Minibinder mutants against a bacteriophage CI repressor domain protein

The target is a bacteriophage CI repressor helix-turn-helix domain-containing protein from Prevotellaceae, and the sequence may be only one domain of it. The binding site is a helical stretch in its C-terminal half, where aliphatic side chains lie among polar and charged ones.

Target sequence: MRIIDRFDLYMKEKGLNDNRVTVQLGLSVGSIGKSRKEGRDLSKKAVAKILAYYNDLDETWLLTGNGEMLCEPREKEEEQKPTQEDKKTSTRSTIEKLVDGICSTEAIIEKLVDEISKSHDLVAKQQEQMDRVLTMLESERTDKGELEKILKKKYEGSLK

Starting binder: SNKRRILLRFIKIIKSLIRKQIKNAKIFLRLTKEAGDKKSIRKTRKIIKEYKKLVKRLNKDPSIKSLKKVIKIFHKILGRFMDLQIKFAQ

Co-folded model of the target and the binder:
Amino acid sequence: MRIIDRFDLYMKEKGLNDNRVTVQLGLSVGSIGKSRKEGRDLSKKAVAKILAYYNDLDETWLLTGNGEMLCEPREKEEEQKPTQEDKKTSTRSTIEKLVDGICSTEAIIEKLVDEISKSHDLVAKQQEQMDRVLTMLESERTDKGELEKILKKKYEGSLK
Amino acid sequence: SNKRRILLRFIKIIKSLIRKQIKNAKIFLRLTKEAGDKKSIRKTRKIIKEYKKLVKRLNKDPSIKSLKKVIKIFHKILGRFMDLQIKFAQ
Repeated sequence: MRIIDRFDLYMKEKGLNDNRVTVQLGLSVGSIGKSRKEGRDLSKKAVAKILAYYNDLDETWLLTGNGEMLCEPREKEEEQKPTQEDKKTSTRSTIEKLVDGICSTEAIIEKLVDEISKSHDLVAKQQEQMDRVLTMLESERTDKGELEKILKKKYEGSLK
Repeated sequence: SNKRRILLRFIKIIKSLIRKQIKNAKIFLRLTKEAGDKKSIRKTRKIIKEYKKLVKRLNKDPSIKSLKKVIKIFHKILGRFMDLQIKFAQ
């Protein structure tokens, strides 16, 4: 079992799809799908991003299949260290500006993620519908072939 | 900037989905040609052309405003494509 195959199991468990993962991790478009091709797997870079973002995913299980899929969630610490005491009111102001920028960007990103997710759903629906059309057309051709075979046999003559 | 990088990634995702739809529409075009359905052939060719125009638009103008408009048009074309498929199967 490849690393990408185990990550697919995790995605199913968490209700994730390729589009959401691509957006959340900042991966190249189609990179998850490319990793599924024969002879391919997730890159070291992609694995590192996966483990950093999905902090309840066990690294040993992902890499080797040993152990359990889920582990105790790791927390990435963002706390400032007091050792940089040299300042600061300025440091606090910088953090407040970053939070405001993140909040504004997050609102825009959230809305776009919803629209892109809807785009992905519509493409999936179109493909399903086209598969049904193809199946119906193949069934119809098969039925015509059987009828022609019966008619040909009945008349003993080779007709087209 | 971080905002710019995220925008470009969203644009890449949407372009990928549109290109997938172009591929699917070309498959459907072959079906309409096999059936000799001239009306469906014309409509499918128009859909392909419209999809290609959306990709070109995103290449020319990689902005939030352009992306939002392309997504809206993309959904509309997708709806028309699915309606055409249903009519063709009837």

Every complex described here is a computed model, so every binding outcome is a prediction, not a measurement.

The binder meets the site with helices 1 and 3. All swaps are in the binder, and residues numbered above 90 belong to the target. Each mutant is made from and compared with the current lead, initially the starting binder.

1. With K12E, H75Y and F81T, predicted binding is greatly reduced, and no reliable complex emerges. In the current lead, binder His75 hydrogen-bonds to Ser119 and lies against Lys118 and Leu122, Phe81 touches Gln126, and Lys12 has no stable partner. Tyrosine may be too bulky beside Ser119, though the smaller threonine could also be responsible.

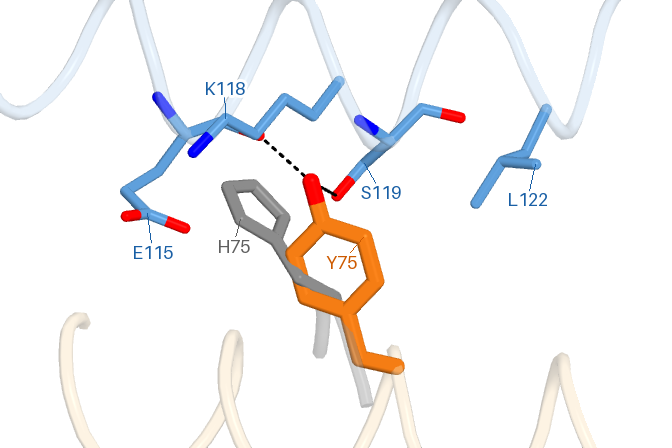
H75Y near target Glu115, Lys118, Ser119 and Leu122, with the old side chain gray, the new one orange and target residues blue. Only one of the repeated predictions is pictured each time, with dashes for its possible hydrogen bonds; the text goes by what most predictions agree on, which may be fewer bonds.

2. The R9K, Q85S, I86V mutant is much less likely to bind, by the model, and finds no dependable pose. Binder Arg9 makes no lasting contact, but Gln85 hydrogen-bonds to Gln126 and touches Met130, while Ile86 meets Gln129. The shorter serine and valine may not reach these partners.

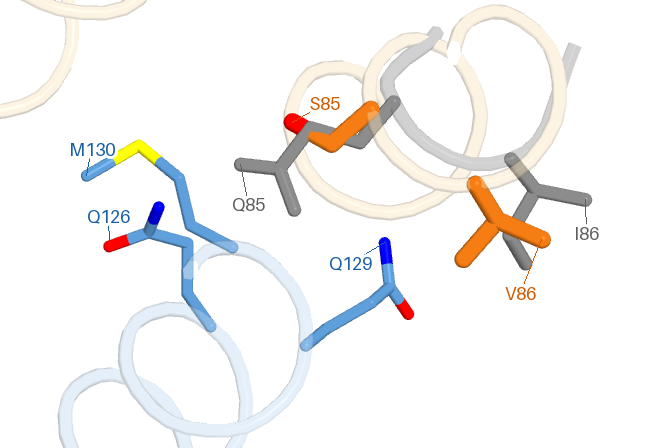
Q85S and I86V, overlaid on the earlier pose, near target Gln126, Gln129 and Met130.

3. Combining S16I, L67Y and I71R sharply reduces predicted binding, leaving the pose uncertain. Binder Leu67 rests on Leu112 and Ile71 on Glu115, while Ser16 is outside the interface. Arginine could in principle pair with glutamate, but it and tyrosine may crowd this end of the site.

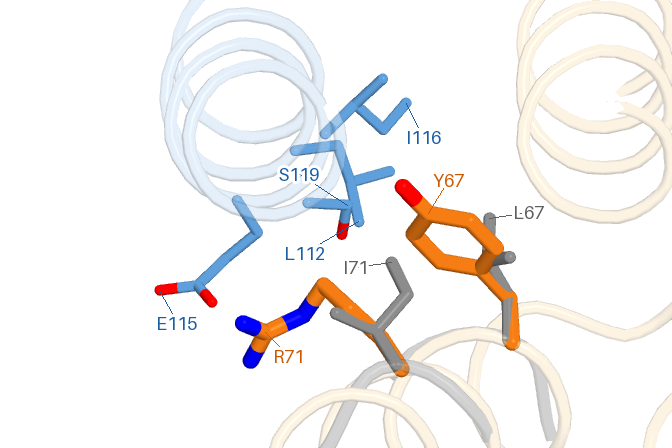
L67Y and I71R, overlaid on the earlier pose, near target Leu112, Glu115 and Ile116.

4. K12S, L67I and M82A leave the binder far less likely to bind, by the model, with no clear placement. Binder Met82 spans Lys125, Gln126 and Gln129, a surface alanine is probably too small to cover. Isoleucine at 67 may also fit Leu112 differently, whereas position 12 has no steady contact to lose.

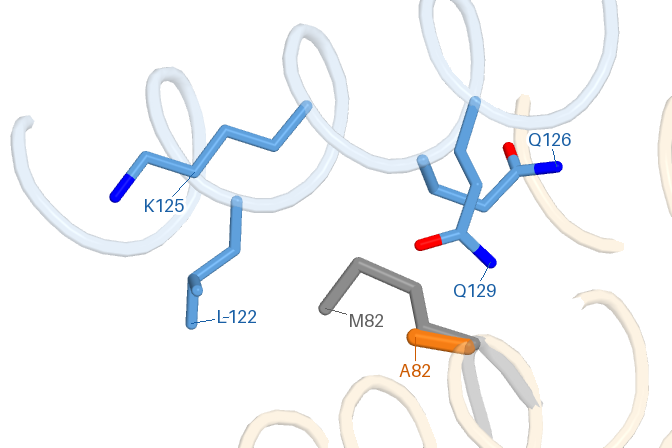
M82A, overlaid on the earlier pose, near target Lys125, Gln126 and Gln129.

5. For R9K, F10S and F81Y, predicted binding is strongly reduced and the complex unresolved. Binder Phe10 covers Ile109, Leu112 and Ile116, a hydrophobic patch that serine would leave exposed. This seems a likelier cause than the conservative swaps at 9 and at 81, beside Gln126.

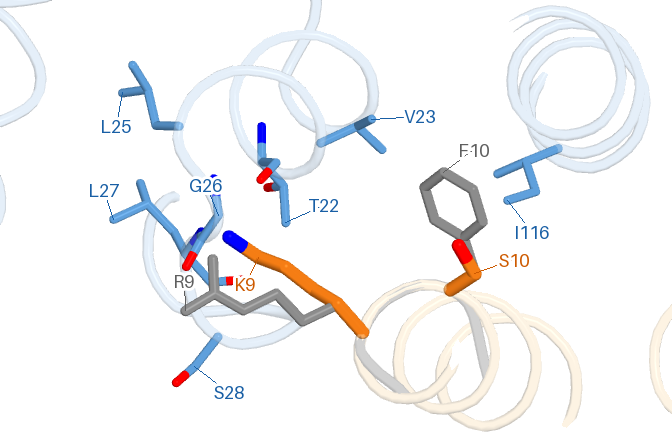
F10S and R9K, overlaid on the earlier pose, with target residues including Thr22, Val23, Leu25 and Ile116.

6. With N24Q, G79K and M82I, predicted binding is improved. Binder Gln24 keeps asparagine's hydrogen bond to Gln126 and its Met130 contact, and now also packs against Gln126. Lys79 reaches Leu122, which glycine does not, and Ile82 retains Lys125 and Gln126 but gives up Gln129. Elsewhere, Phe28 gains Met130 and His75 adds hydrogen bonds to the target backbone, while Leu17 and Phe74 lose Val123, and Gln85 loses Met130. Longer side chains at 24 and 79 may help, but no swap is isolated. All three are carried forward in the current lead.

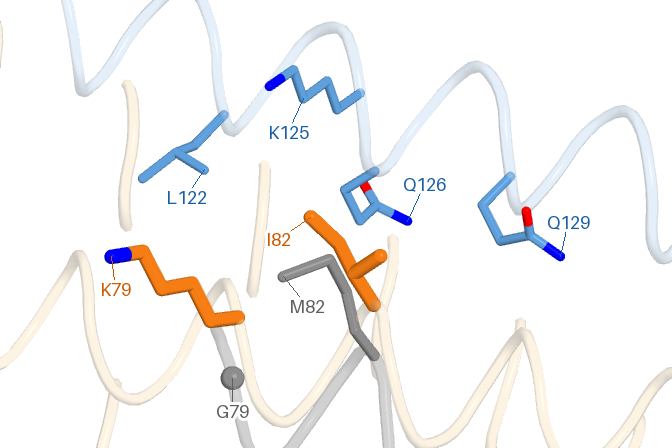
M82I and G79K near target Leu122, Lys125, Gln126 and Gln129.

7. With Q24G, E34K and I82M, predicted binding is much reduced. Glycine gives up binder Gln24's hold on Gln126 and Met130 and may loosen helix 1. Met82 regains a backbone hydrogen bond to Gln129, apparently not enough to compensate, and position 34 stays clear of the target.

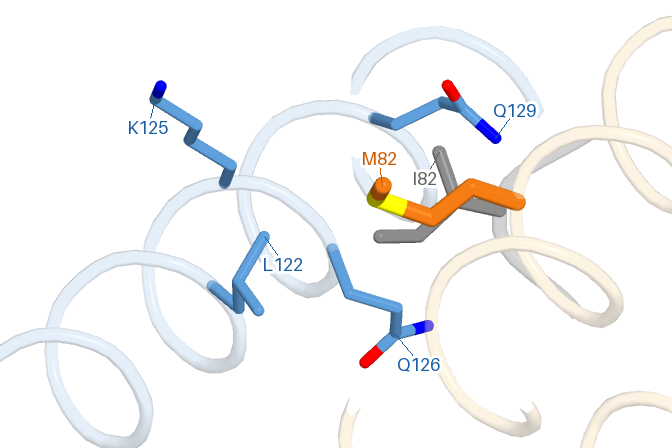
I82M near target Lys125, Gln126 and Gln129.

8. F10E, H75Q and A89L give a mutant that is far less likely to bind, by the model. The pose shifts, and binder Glu10 keeps only Ile116 from phenylalanine's hydrophobic patch, which Ile14 no longer touches. Gln75 hydrogen-bonds to Glu115 and Ser119, and Leu89 meets Val133 more fully than alanine does. A charge facing the nonpolar patch probably outweighs these contacts.

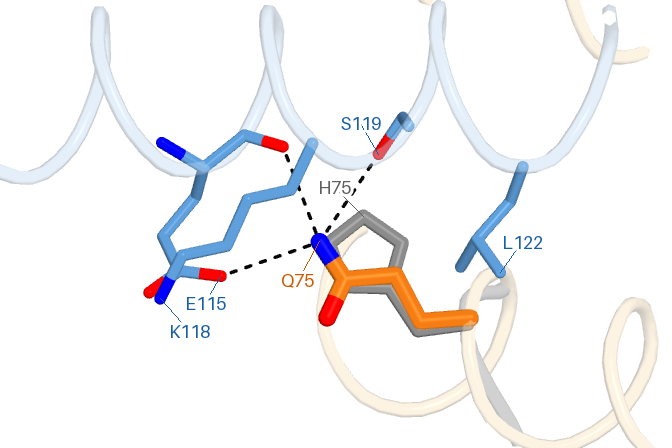
H75Q near target Glu115, Ser119 and Leu122, with the old binder overlaid on the new pose.

9. After H75L, L78M and I82Y, predicted binding is heavily reduced, with no trustworthy pose. Leucine cannot make binder His75's side-chain hydrogen bonds. Methionine and tyrosine may also disturb the packing of Leu78 against Leu122, Val123 and Gln126, and of Ile82 against Lys125 and Gln126.

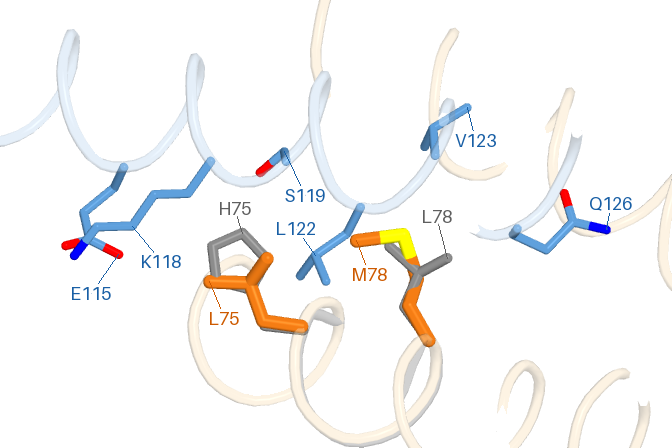
H75L and L78M, overlaid on the earlier pose, near target Ser119, Leu122, Val123 and Gln126.

10. The K3P, H75Q, L78V mutant is more likely to bind, by the model. Binder Gln75 gives up histidine's Lys118 contact but keeps hydrogen bonds to Ser119 and the Glu115 backbone, adding one to the Glu115 side chain. Val78 touches only Leu122, and Phe74 recovers Val123, perhaps because valine leaves room. Pro3 drops lysine's contact with Thr105. H75Q also appears in mutant 8, suggesting that the loss there comes from its companions. All three swaps join the current lead.

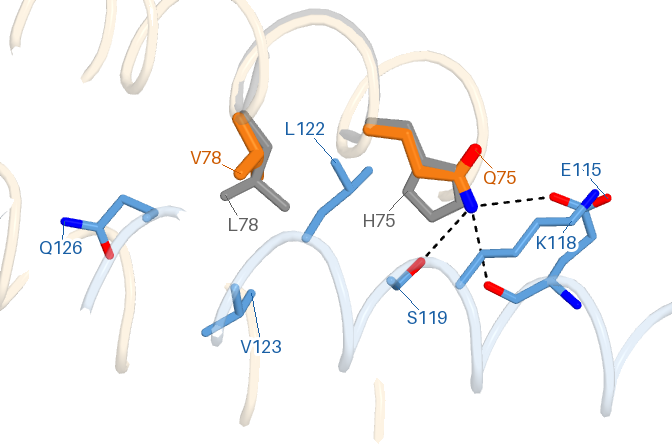
H75Q and L78V near target Glu115, Ser119, Leu122 and Val123, with the old binder overlaid on the new pose.

11. I6V, Q21V and A89Y reduce predicted binding severely, and the model settles on no pose. Binder Gln21 packs against Val123 and hydrogen-bonds to Gln126, a bond valine cannot form. Tyrosine adds bulk where Ala89 only grazes Val133 and Met136, while Ile6 has no regular partner.

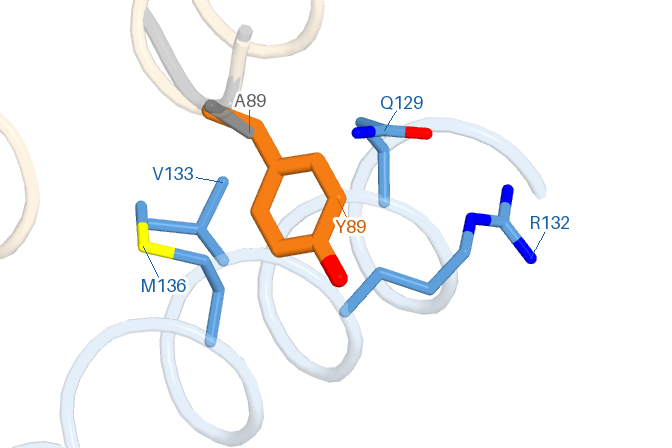
A89Y, overlaid on the earlier pose, near target Gln129, Val133 and Met136.

12. A mutant carrying F10E, L17D and Q85L is much less likely to bind, by the model, and cannot be placed reliably. Acidic groups replace binder Phe10, on the hydrophobic patch, and Leu17, against Ser119, His120 and Val123. Burying them is probably costly, and leucine also alters the polar contact between Gln85 and Gln129.

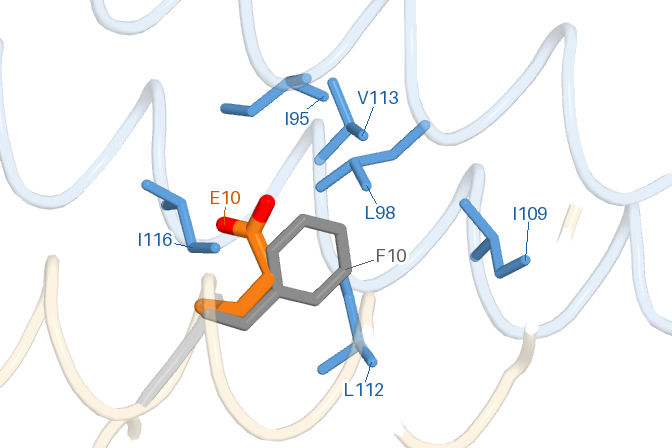
F10E, overlaid on the earlier pose, near target Ile109, Leu112, Val113 and Ile116.

13. Predicted binding with F10Q, F28A and E34D is greatly reduced, with no convincing complex. Even an uncharged polar residue seems a poor substitute for binder Phe10, although alanine also removes the ring that Phe28 sets against Met130. Glu34 lies outside the interface.

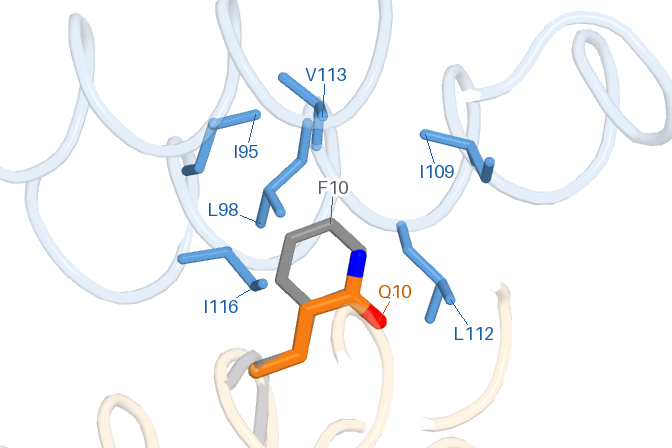
F10Q, overlaid on the earlier pose, near target Ile109, Leu112, Val113 and Ile116.

14. With S16V, F28S and I82L, predicted binding is reduced. In a shifted pose, binder Ser28 only brushes Met130, Leu82 trades Gln126 for Gln129, and position 16 remains free. Gln85 gains a hydrogen bond to Gln126, but this may not offset the missing aromatic ring.

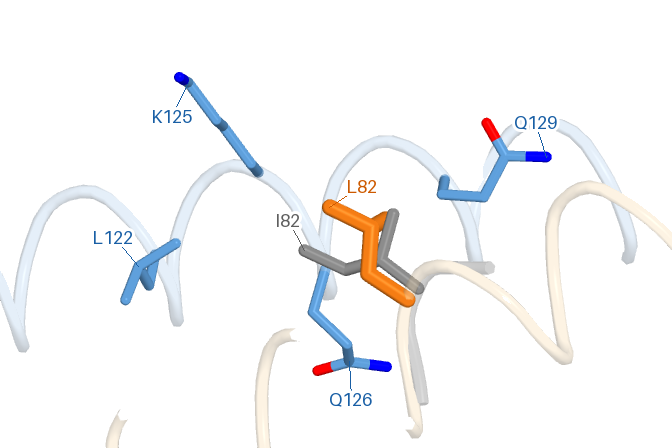
I82L near target Lys125, Gln126 and Gln129.

15. I6V, E34V and I71M make the binder less likely to bind, by the model. The pose shifts, and binder Met71 adds Leu112 and Ile116 to isoleucine's Glu115 contact. Previously unengaged, position 34 now skims Ile150, while position 6 stays free. These added contacts do not explain the decline.

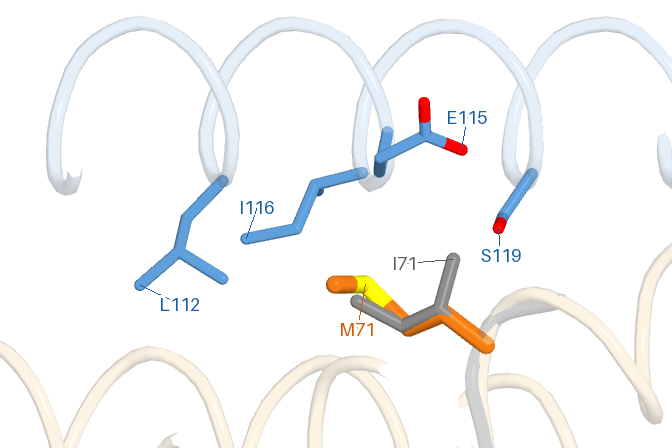
I71M near target Leu112, Glu115 and Ile116, with the old binder overlaid on the new pose.

16. For R9H, F81L and Q85I, predicted binding is sharply reduced. The binder adopts a different pose: position 81 leaves Gln126 for Ile102, and position 85 leaves Gln129 to graze Ile95, Leu98, Val99 and Ile102. Position 9 stays unengaged. The new aliphatic pair may favor this competing nonpolar surface.

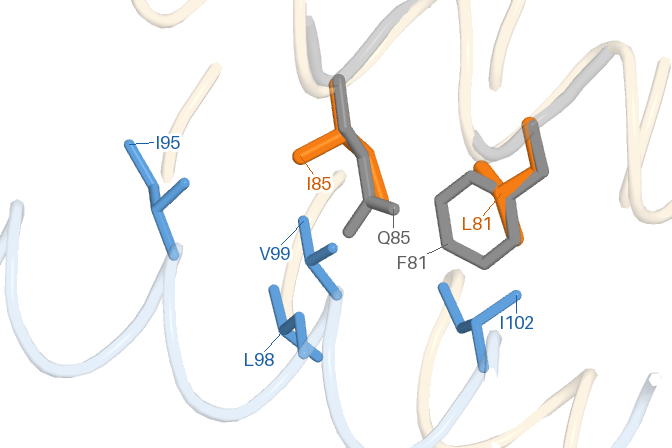
Q85I and F81L near target Ile95, Leu98, Val99 and Ile102, with the old binder overlaid on the new pose.

17. The K79F, F81L, Q85L mutant is far less likely to bind, by the model. As the pose shifts, binder position 79 moves from Leu122 to Glu106, Leu81 meets Ile102, and Leu85 settles against Ile95, Leu98 and Val99. Phe28 loses Met130. Aliphatic residues at 81 and 85 again seem to draw helix 3 off its site.

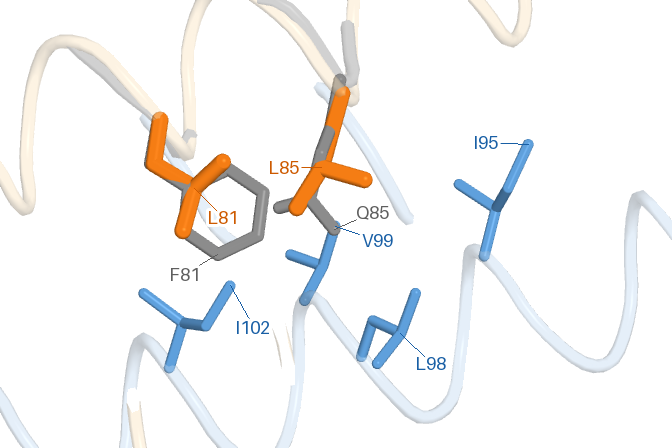
Q85L and F81L near target Ile95, Leu98, Val99 and Ile102, with the old binder overlaid on the new pose.

The best design is mutant 10, carrying K3P, N24Q, H75Q, L78V, G79K and M82I. Its interface is modeled with confidence, and its predicted binding is greatly improved over the start.

Final binder: SNPRRILLRFIKIIKSLIRKQIKQAKIFLRLTKEAGDKKSIRKTRKIIKEYKKLVKRLNKDPSIKSLKKVIKIFQKIVKRFIDLQIKFAQ

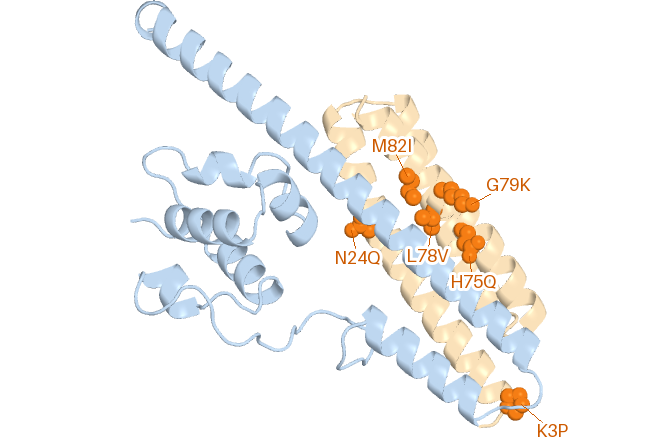
The final complex, with the target pale blue, the binder pale orange and side chains that differ from the start as orange spheres.

The predictions favor a binder that covers the site's nonpolar patches and hydrogen-bonds to the polar groups between them, although grouped swaps leave individual contributions uncertain. On helix 1, they favor a large hydrophobe at 10 over Ile109, Leu112, Val113 and Ile116, supported by Ile14 and Leu17. Glutamines at 21 and 24 pair with Gln126, and Phe28 covers Met130.

On helix 3, they favor aliphatic residues at 67 and 71, Phe74 against Val123, and a hydrogen-bonding glutamine at 75 facing Glu115 and Ser119. Val78 and Lys79 flank Leu122, Phe81 and Ile82 meet Gln126, and polar Gln85 faces Gln129.

The changes to avoid, by these predictions, are polar or charged residues at 10 and 17, loss of hydrogen bonding at 21, 24 or 75, small residues at 28 or 82, and aliphatic pairs at 81 and 85, which accompany a move to another part of the target.